# A helical minibinder against a DUF4254 domain-containing protein

## The starting design and how it sits

The starting design is a 63-residue minibinder whose two helices lie against a mostly helical face of the target, a DUF4254 domain-containing protein. All structures and binding outcomes here are computed, not measured.

Target sequence: MTSKGIGDVRRVLGQPQSWIDQHFARPAPDLPDSGGDPLVDFLSYQIRRWESEVATESREYSQGPGGAAFLRWALNIRRQCNALRLVLAQYAEARAADAPETLVLREQLDHLATAFNSHPDWRATWD

Starting design: MSEDERFEREFSEAEEVYNEAQDVLSDLRKSGDSSRDVLDVLAALFQILRVQRGLFRRYFRSR

Predicted starting complex, target first:
Amino acid sequence: MTSKGIGDVRRVLGQPQSWIDQHFARPAPDLPDSGGDPLVDFLSYQIRRWESEVATESREYSQGPGGAAFLRWALNIRRQCNALRLVLAQYAEARAADAPETLVLREQLDHLATAFNSHPDWRATWD
Amino acid sequence: MSEDERFEREFSEAEEVYNEAQDVLSDLRKSGDSSRDVLDVLAALFQILRVQRGLFRRYFRSR
């Protein structure tokens, strides 16, 4: 192969590892074992529901009018589902370690759960 | 105005709000603000995405 100079090296080695690739191409963070915690159960269910519904809707909506807008929206949904998976993992680790930040993290998860407050399994308290 | 143009306008307006909230999140993280403020903005981002889903579902059904 004939070398074409520094531009060719950059093209091969410097392929953009876009912020999107970091959030979409990577395996999603694992959902933690809830240990019987109904708030973790609820949020884990909502994450899986949105991810499944987006996958199904992408097959139907991406090919028609508005498909480009739908795909941008779907990327943003995946980004936020991954962020929520990370917060759940942080909480589960703190809880397992009996860490002092556990109560603060749980309060924050209670607040995030309000994003799903139209779902019939949503609770005003997660005791 | 056509239904296509109305959808594009309304969907894009919500997307602009989403992008502004995302910029606020980025600024909060750079300034070292508390994780509570960060998670409050994350919840708002999800609410905006829920609004956009409703707009798209209504548009798809109206075609």
């Amino acid at each position: 192969m004939t070398s074409k100079g520094i531009g060719d090296v950059r093209r091969v080695l410097g392929q953009p590892q876009s912020w999107i690739d970091q959030h979409f191409a990577r395996p999603a963070p694992d959902l933690p074992d809830s240990g019987g915690d109904p708030l973790v159960d609820f949020l884990s269910y909502q994450i899986r529901r949105w991810e499944s519904e987006v996958a199904t809707e992408s097959r139907e909506y991406s090919q028609g009018p508005g498909g480009a807008a739908f795909l941008r929206w779907a990327l943003n949904i995946r980004r936020q589902c991954n962020a929520l998976r990370l917060v759940l993992a942080q909480y589960a680790e703190a809880r397992a370690a009996d860490a002092p930040e556990t109560l603060v993290l749980r309060e924050q998860l209670d607040h995030l759960a309000t994003a799903f407050n139209s779902h019939p399994d949503w609770r005003a308290t997660w005791d | 105005m056509s239904e296509d143009e109305r959808f594009e306008r309304e969907f894009s307006e919500a997307e602009e709000v989403y992008n502004e909230a995302q910029d606020v999140l980025s600024d909060l993280r750079k300034s070292g603000d508390s994780s509570r403020d960060v998670l409050d903005v994350l919840a708002a981002l999800f609410q905006i995405l829920r609004v956009q889903r409703g707009l798209f579902r209504r548009y798809f059904r109206s075609r």

On binder helix 1, Phe11 rests against target Ala69 and Trp73, Glu15 forms a salt bridge with target Arg72, and Tyr18 hydrogen-bonds to target Gln80.

Helix 2 supplies most of the interface. It begins with Leu39, Asp40 and Leu42 beside target Gln108, His111 and Leu112. In its middle, Leu49 lies along the target helix running from Trp73 to Gln80, while Arg53 and Arg57 face the acidic patch of target Glu53 and Glu57. At its far end, Phe56 and Phe60 meet target Tyr61.

## The middle of helix 2 and its surroundings

The first mutant is Phe46Leu, in helix 2, where the phenylalanine touches target Gln80, Ala115 and Phe116. Its predicted affinity is classed as improved over the starting design. The binder shifts, and Leu46 keeps target Ala115 and Phe116 while exchanging Gln80 for Leu84. A smaller, aliphatic side chain may fit this largely nonpolar patch more easily than a rigid ring. This mutant becomes the working design, on which further substitutions are made.

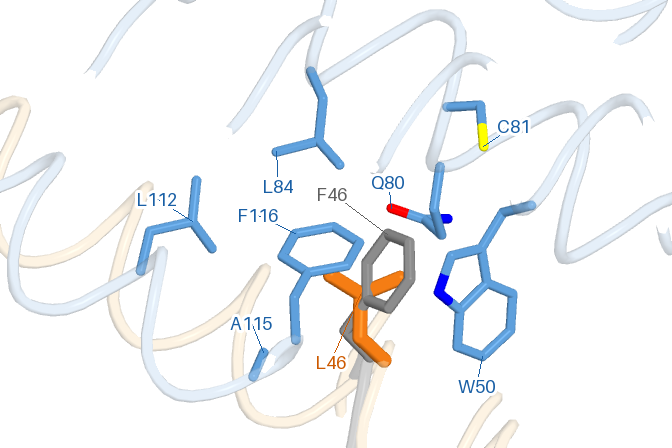
Phe46Leu among target Gln80, Leu84, Ala115 and Phe116, with the old side chain gray, the new one orange and target residues blue. These views use one predicted model apiece and draw its polar contacts as dashes; the text follows the consensus of the predictions, so the two can differ.

Gln22Met/Ser35Arg changes both helices. Gln22 lies against target Arg79 and hydrogen-bonds to Gln80, while Ser35 grazes target Leu105 and Gln108. Given this pair, the model expects diminished binding. In a shifted pose, Met22 only brushes target Gln80, and Arg35 hydrogen-bonds to target Gln90 and leans on Leu105. Binder Leu46 also loses target Phe116. The new contacts apparently do not repay the losses, though either substitution could be responsible.

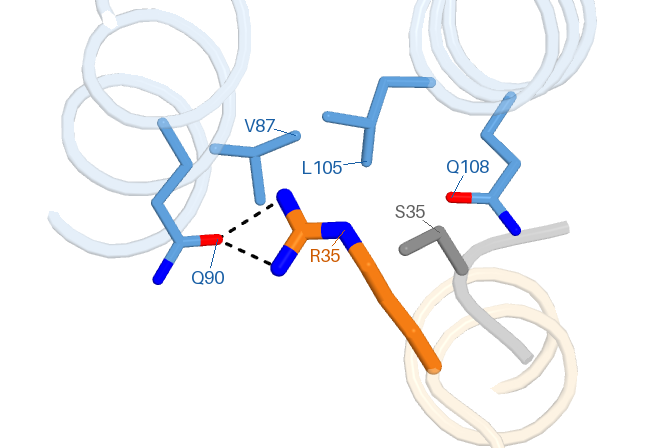
Ser35Arg with target Val87, Gln90, Leu105 and Gln108.

Gln47Asn/Leu49Ile alters the middle of helix 2. Gln47 has no consistent partner, whereas Leu49 contacts target Trp73, Asn76, Ile77 and Gln80 and makes a backbone hydrogen bond to Trp73. This mutant's affinity probably sinks far below that of the working design. The model cannot place it reliably, so there are no new contacts to read. Isoleucine branches close to the backbone and may fit poorly at this central site, but its effect is not isolated.

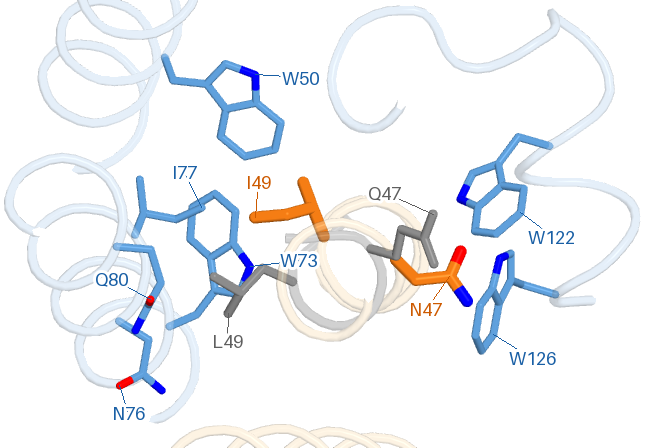
Gln47Asn/Leu49Ile laid onto the earlier pose, near target Trp50, Trp73, Asn76, Ile77 and Gln80.

## The turn between the helices and the face along target Gln80

Ser35Lys replaces the serine at the start of helix 2 that skims target Leu105 and Gln108. Computationally, it binds much less favorably than the working design. The pose moves, and Lys35 makes only glancing contact with target Gln108. Both long, positive side chains tried here appear in poorer mutants, although the contacts do not explain a loss this large.

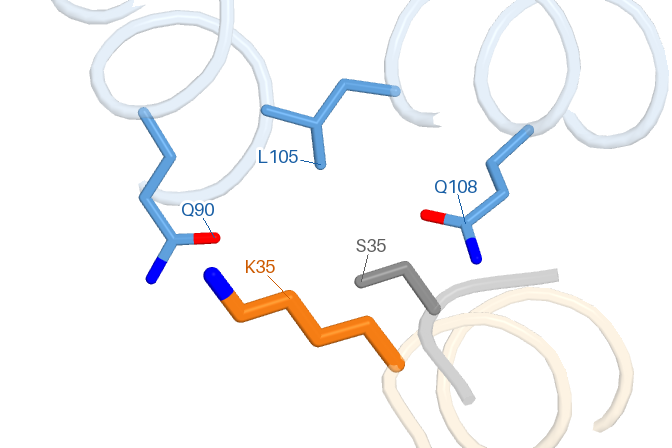
Ser35Lys with target Gln90, Leu105 and Gln108.

In Arg29Phe/Val51Leu, the original arginine on helix 1 has no stable target contact, and the valine on helix 2 touches target Trp126. Predicted affinity is compromised. Phe29 reaches target Arg10, and Leu51 has no lasting partner. The repositioned binder picks up contacts near the target's N-terminus, but loses the Gln22 hydrogen bond to target Gln80 and the Leu39 contact with target Val87. This looks like a poor exchange, with neither substitution singled out.

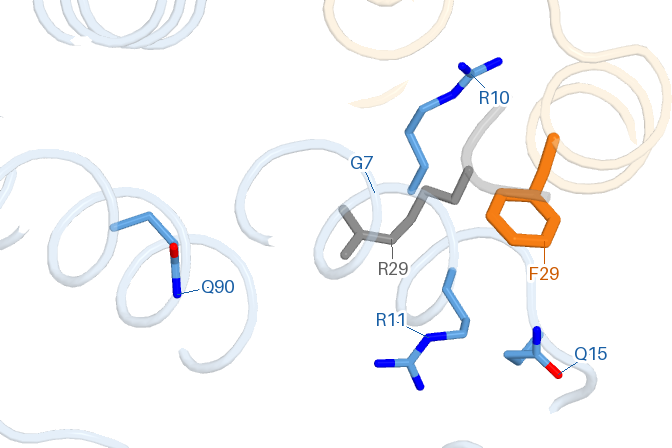
Arg29Phe with target Gly7, Arg10, Arg11 and Gln15.

Phe11Asn/Leu42Ile replaces the ring lying on target Ala69 and Trp73 and the leucine now touching target Leu84. The model expects sharply diminished binding, and it finds no dependable arrangement for the complex. A small polar amide would plausibly cover target Trp73 less well than a phenyl ring, but the altered branching at binder position 42 may also matter.

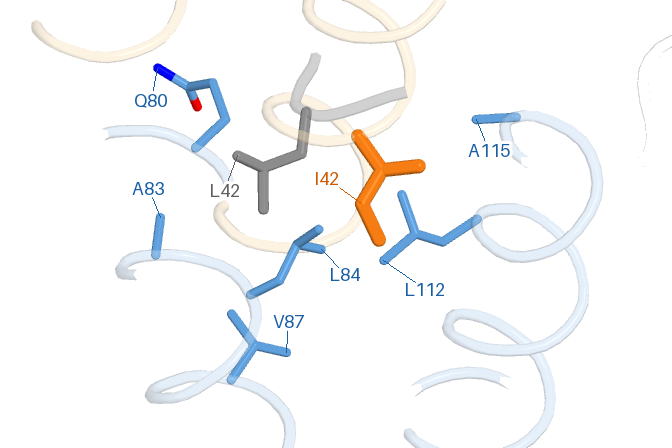
Leu42Ile laid onto the earlier pose, near target Ala83, Leu84, Val87 and Leu112.

Tyr18Glu changes the helix 1 residue that rests on target Asn76 and Gln80 and hydrogen-bonds to the latter. Affinity probably falls far below that of the working design. No trustworthy pose emerges. Glutamate lacks both the broad ring and the reach of tyrosine, which likely matter along this polar stretch of the target.

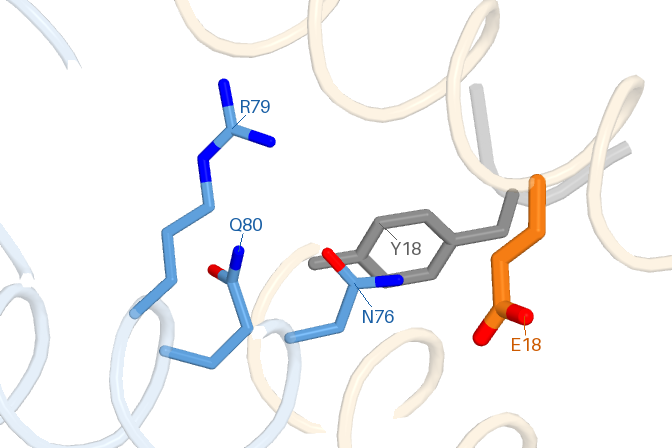
Tyr18Glu laid onto the earlier pose, beside target Asn76, Arg79 and Gln80.

Leu25Ala shortens a side chain late in helix 1 that only just reaches target Gln80. In the computation, this mutant binds less favorably than the working design. Ala25 grazes target Leu13, and the binder shifts so that its Val17 and Val24 meet the target's N-terminal segment. Leucine may help set the position of the helix despite making little direct contact.

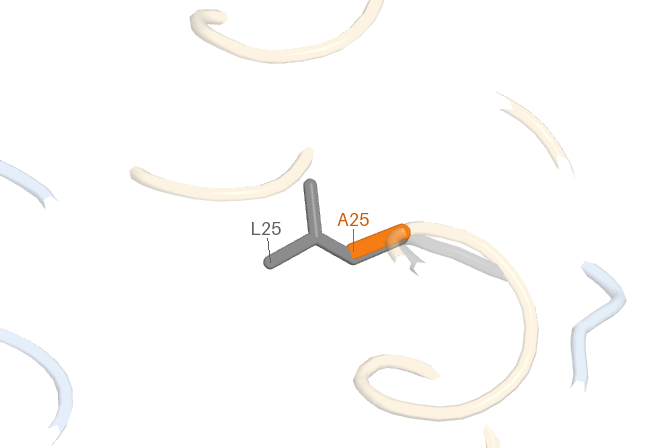
Leu25Ala with the old binder laid onto the new pose and no target residue near enough to draw.

Gln22Glu puts a charge on the side chain that touches target Arg79 and hydrogen-bonds to Gln80. Modelled affinity is severely compromised, and the binder's placement becomes uncertain. A nearby arginine might seem to welcome an acid, but glutamate cannot donate a hydrogen bond as glutamine does. Neither can the methionine tried earlier, so the amide may be useful in this pose.

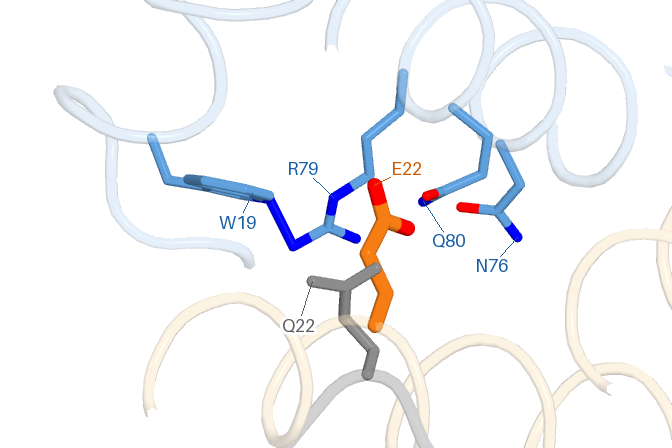
Gln22Glu laid onto the earlier pose, near target Trp19, Asn76, Arg79 and Gln80.

## Along helix 2, from target Tyr61 to Leu112

Phe60Met replaces the ring that meets target Tyr61 near the end of helix 2. Given this substitution, the model expects greatly diminished binding. Met60 still touches target Tyr61, though the pose shifts. A flexible chain may be a poor stand-in for contact between aromatic rings, but the contacts alone do not account for the size of the drop.

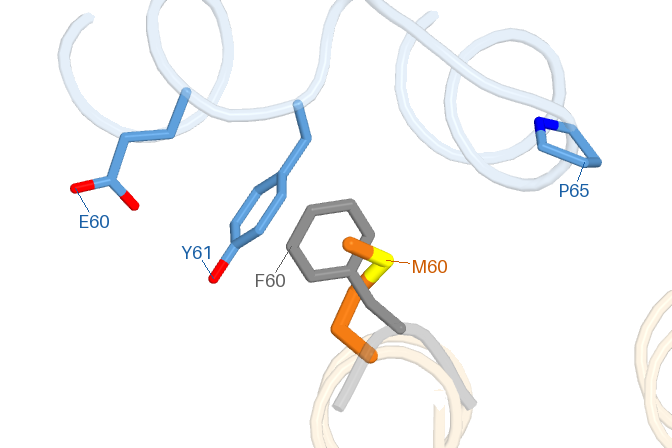
Phe60Met with target Glu60, Tyr61 and Pro65.

Arg50Gln/Phe56Ile also lies on helix 2. Binder Arg50 rests on target Trp50 and hydrogen-bonds to Ser118 and the Ala115 backbone, while Phe56 contacts target Tyr61, Gly66 and Phe70. This mutant's affinity probably rises above that of the working design. Gln50 keeps target Trp50 and the backbone bond, and Ile56 sits among target Tyr61, Phe70 and Trp73. As the binder shifts, Leu39 and Asp40 engage target His111, while Gln22 and Leu45 give up their interactions with target Gln80. A neutral amide may suffice at position 50, and a compact hydrophobe may suit the aromatic cluster, but the credit cannot be divided. Both substitutions join Phe46Leu in the working design.

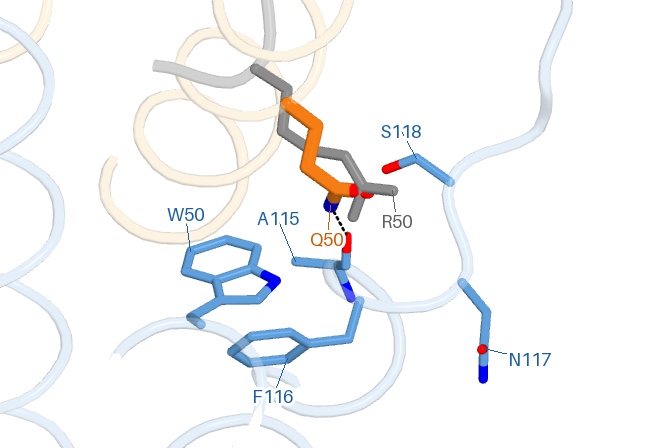
Arg50Gln with target Trp50, Ala115, Phe116 and Ser118.

Leu42Arg replaces a leucine that, in the current pose, touches target Leu13 and Leu112. Computationally, it binds more favorably than the working design. Arg42 retains target Leu112 and adds a hydrogen bond to target Gln80. Binder Leu45 regains that glutamine too, although Leu46 loses target Phe116. Arginine's long stem probably preserves nonpolar contact while its tip reaches a polar partner. The substitution is carried forward.

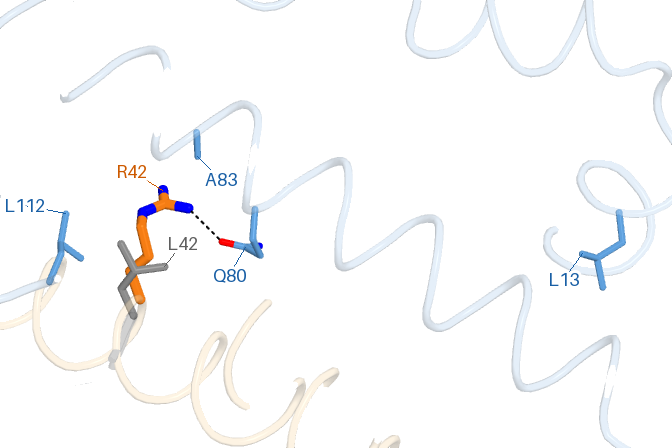
Leu42Arg with target Leu13, Gln80, Ala83 and Leu112.

## Around target Asn76 and Trp73

Tyr18Glu is now made in the updated working design, where the tyrosine touches target Asn76 and hydrogen-bonds to Gln80. Predicted affinity is again badly compromised. Glu18 hydrogen-bonds to target Asn76 in a shifted pose, but binder Phe11, Leu46 and Leu49 lose target Trp73, Leu84 and Gln80, respectively. The tyrosine seems to help seat both helices.

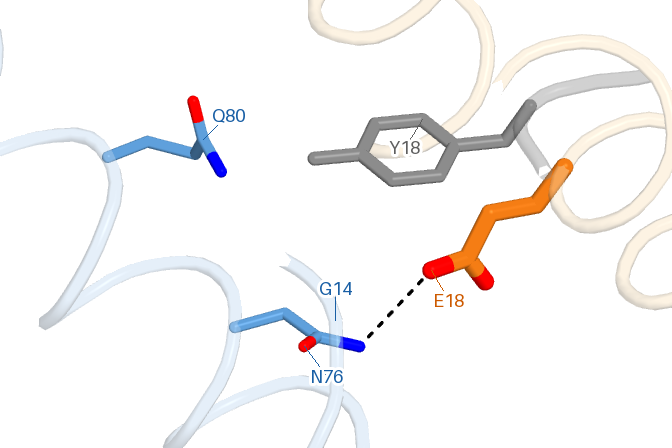
Tyr18Glu with target Gly14, Asn76 and Gln80.

Ile56Lys changes the residue nestled among target Tyr61, Phe70 and Trp73. The model expects diminished binding. Lys56 keeps those neighbors and forms salt bridges with target Glu53 and Glu57, but the pose moves and binder Arg57 loses its own bridges to the same acids. The lysine appears to displace an existing interaction while bringing charge into an aromatic site.

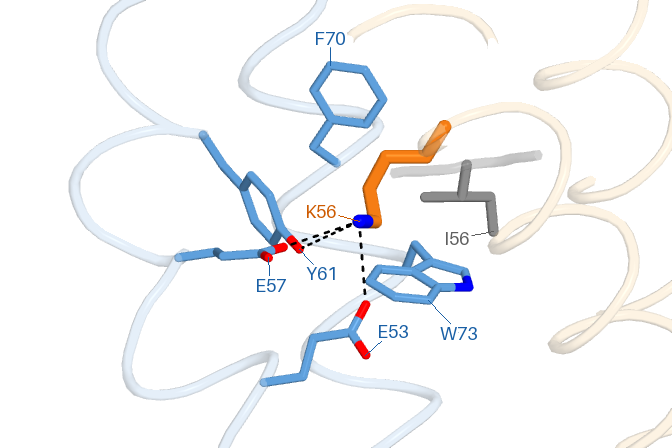
Ile56Lys with target Glu53, Glu57, Tyr61, Phe70 and Trp73.

## Helix 1 and the ends of helix 2

Asp23Ala removes a helix 1 acid with no regular target partner. Affinity probably stays level with the working design. The pose shifts, yet Ala23 merely brushes target Val12, which suggests a peripheral position. The substitution is not kept.

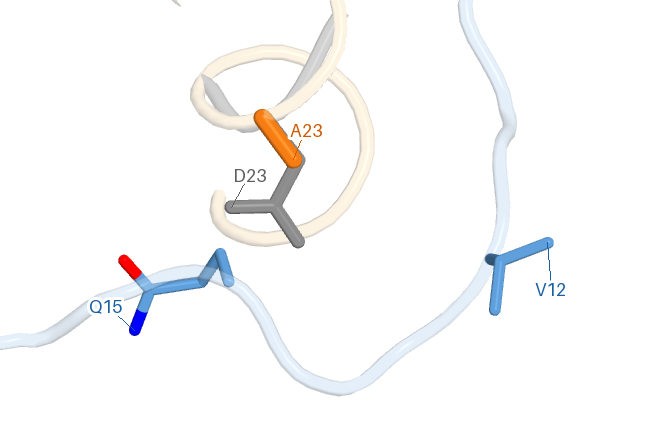
Asp23Ala near target Val12 and Gln15, with the old binder laid onto the new pose.

Asp4Thr/Asp40Asn neutralizes an aspartate that grazes target Pro65 and another that hydrogen-bonds to target His111. Computed binding is comparable to the working design, which stays unchanged. Despite a shift in pose, Thr4 and Asn40 reproduce those contacts, so the histidine may need only a hydrogen-bond partner, with the charge optional.

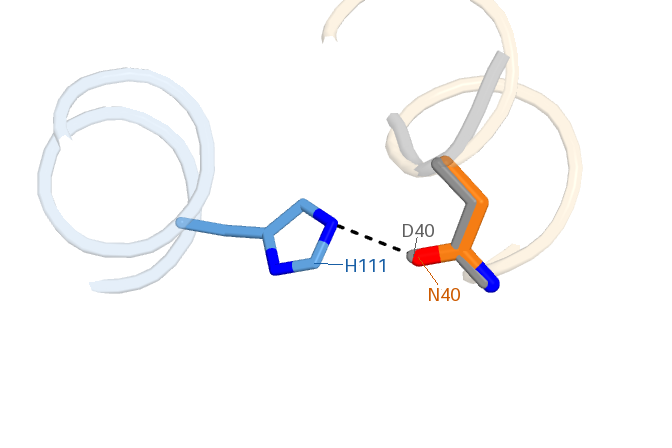
Asp40Asn beside target His111.

Asp4Glu/Phe60His lengthens the acid that skims target Pro65 and replaces the ring now contacting target Tyr61, Gly66 and Phe70. The prediction classes affinity as compromised. Glu4 settles against target Pro65, but His60 retains only target Tyr61, and binder Arg63 loses a hydrogen bond to the backbone of target Gln63. A smaller, more polar ring is a plausible cause, consistent with Phe60Met, though the pairing leaves this unproven.

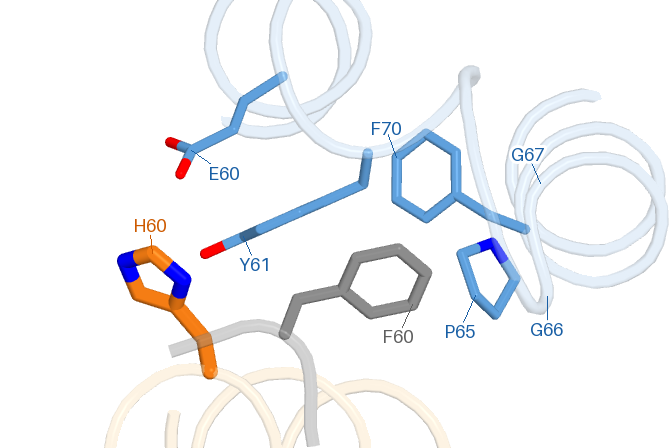
Phe60His with target Tyr61, Pro65, Gly66 and Phe70.

Tyr18Leu/Leu39Glu replaces the tyrosine at target Asn76 and Gln80 and the leucine at target Gln108, His111 and Leu112. Computationally, the mutant binds less favorably than the working design. Leu18 hardly reaches target Asn76 and has no hydroxyl for Gln80, while Glu39 loses target His111. Binder Gln22 and Gln47 gain hydrogen bonds to target Asn76 and the Thr114 backbone, respectively, but these apparently fail to offset the thinner contact at the substituted sites.

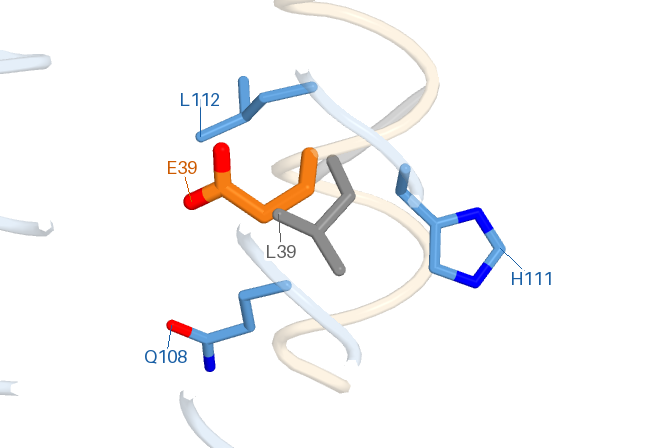
Leu39Glu with target Gln108, His111 and Leu112.

## The whole interface

The best design carries Leu42Arg/Phe46Leu/Arg50Gln/Phe56Ile. It is predicted to bind far better than the starting design, and its interface is modelled with confidence.

Final design: MSEDERFEREFSEAEEVYNEAQDVLSDLRKSGDSSRDVLDVRAALLQILQVQRGLIRRYFRSR

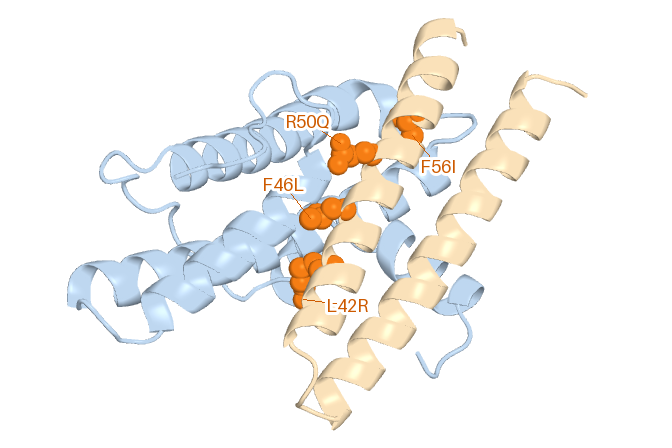
The final complex, with the target pale blue, the binder pale orange and the side chains that differ from the start as orange spheres.

The predictions favor a nonpolar stripe along binder helix 2: leucine at 46 against target Leu84 and Ala115, leucine at 49 beside target Ile77, an uncharged hydrophobe such as isoleucine at 56 in the aromatic cluster, and phenylalanine at 60 against target Tyr61. Polar partners flank this stripe. Arginine at 42 reaches target Gln80, glutamine at 50 bonds to the target Ala115 backbone, aspartate or asparagine at 40 meets target His111, and the untested arginines at 53 and 57 pair with the acidic patch. On helix 1, the clearest preference is tyrosine at 18, spanning target Asn76 and Gln80. Keeping binder Phe11, Leu39 and Leu49 also looks prudent, though that evidence comes only from paired substitutions.

The predictions disfavor glutamate at binder position 18, lysine at 56 and replacements for the phenyl ring at 60. In the earlier working design, they also disfavor glutamate at 22, alanine at 25 and lysine at 35. A new hydrogen bond or salt bridge is not enough by itself, since several mutants gain one, lose contacts elsewhere and are predicted to bind less well.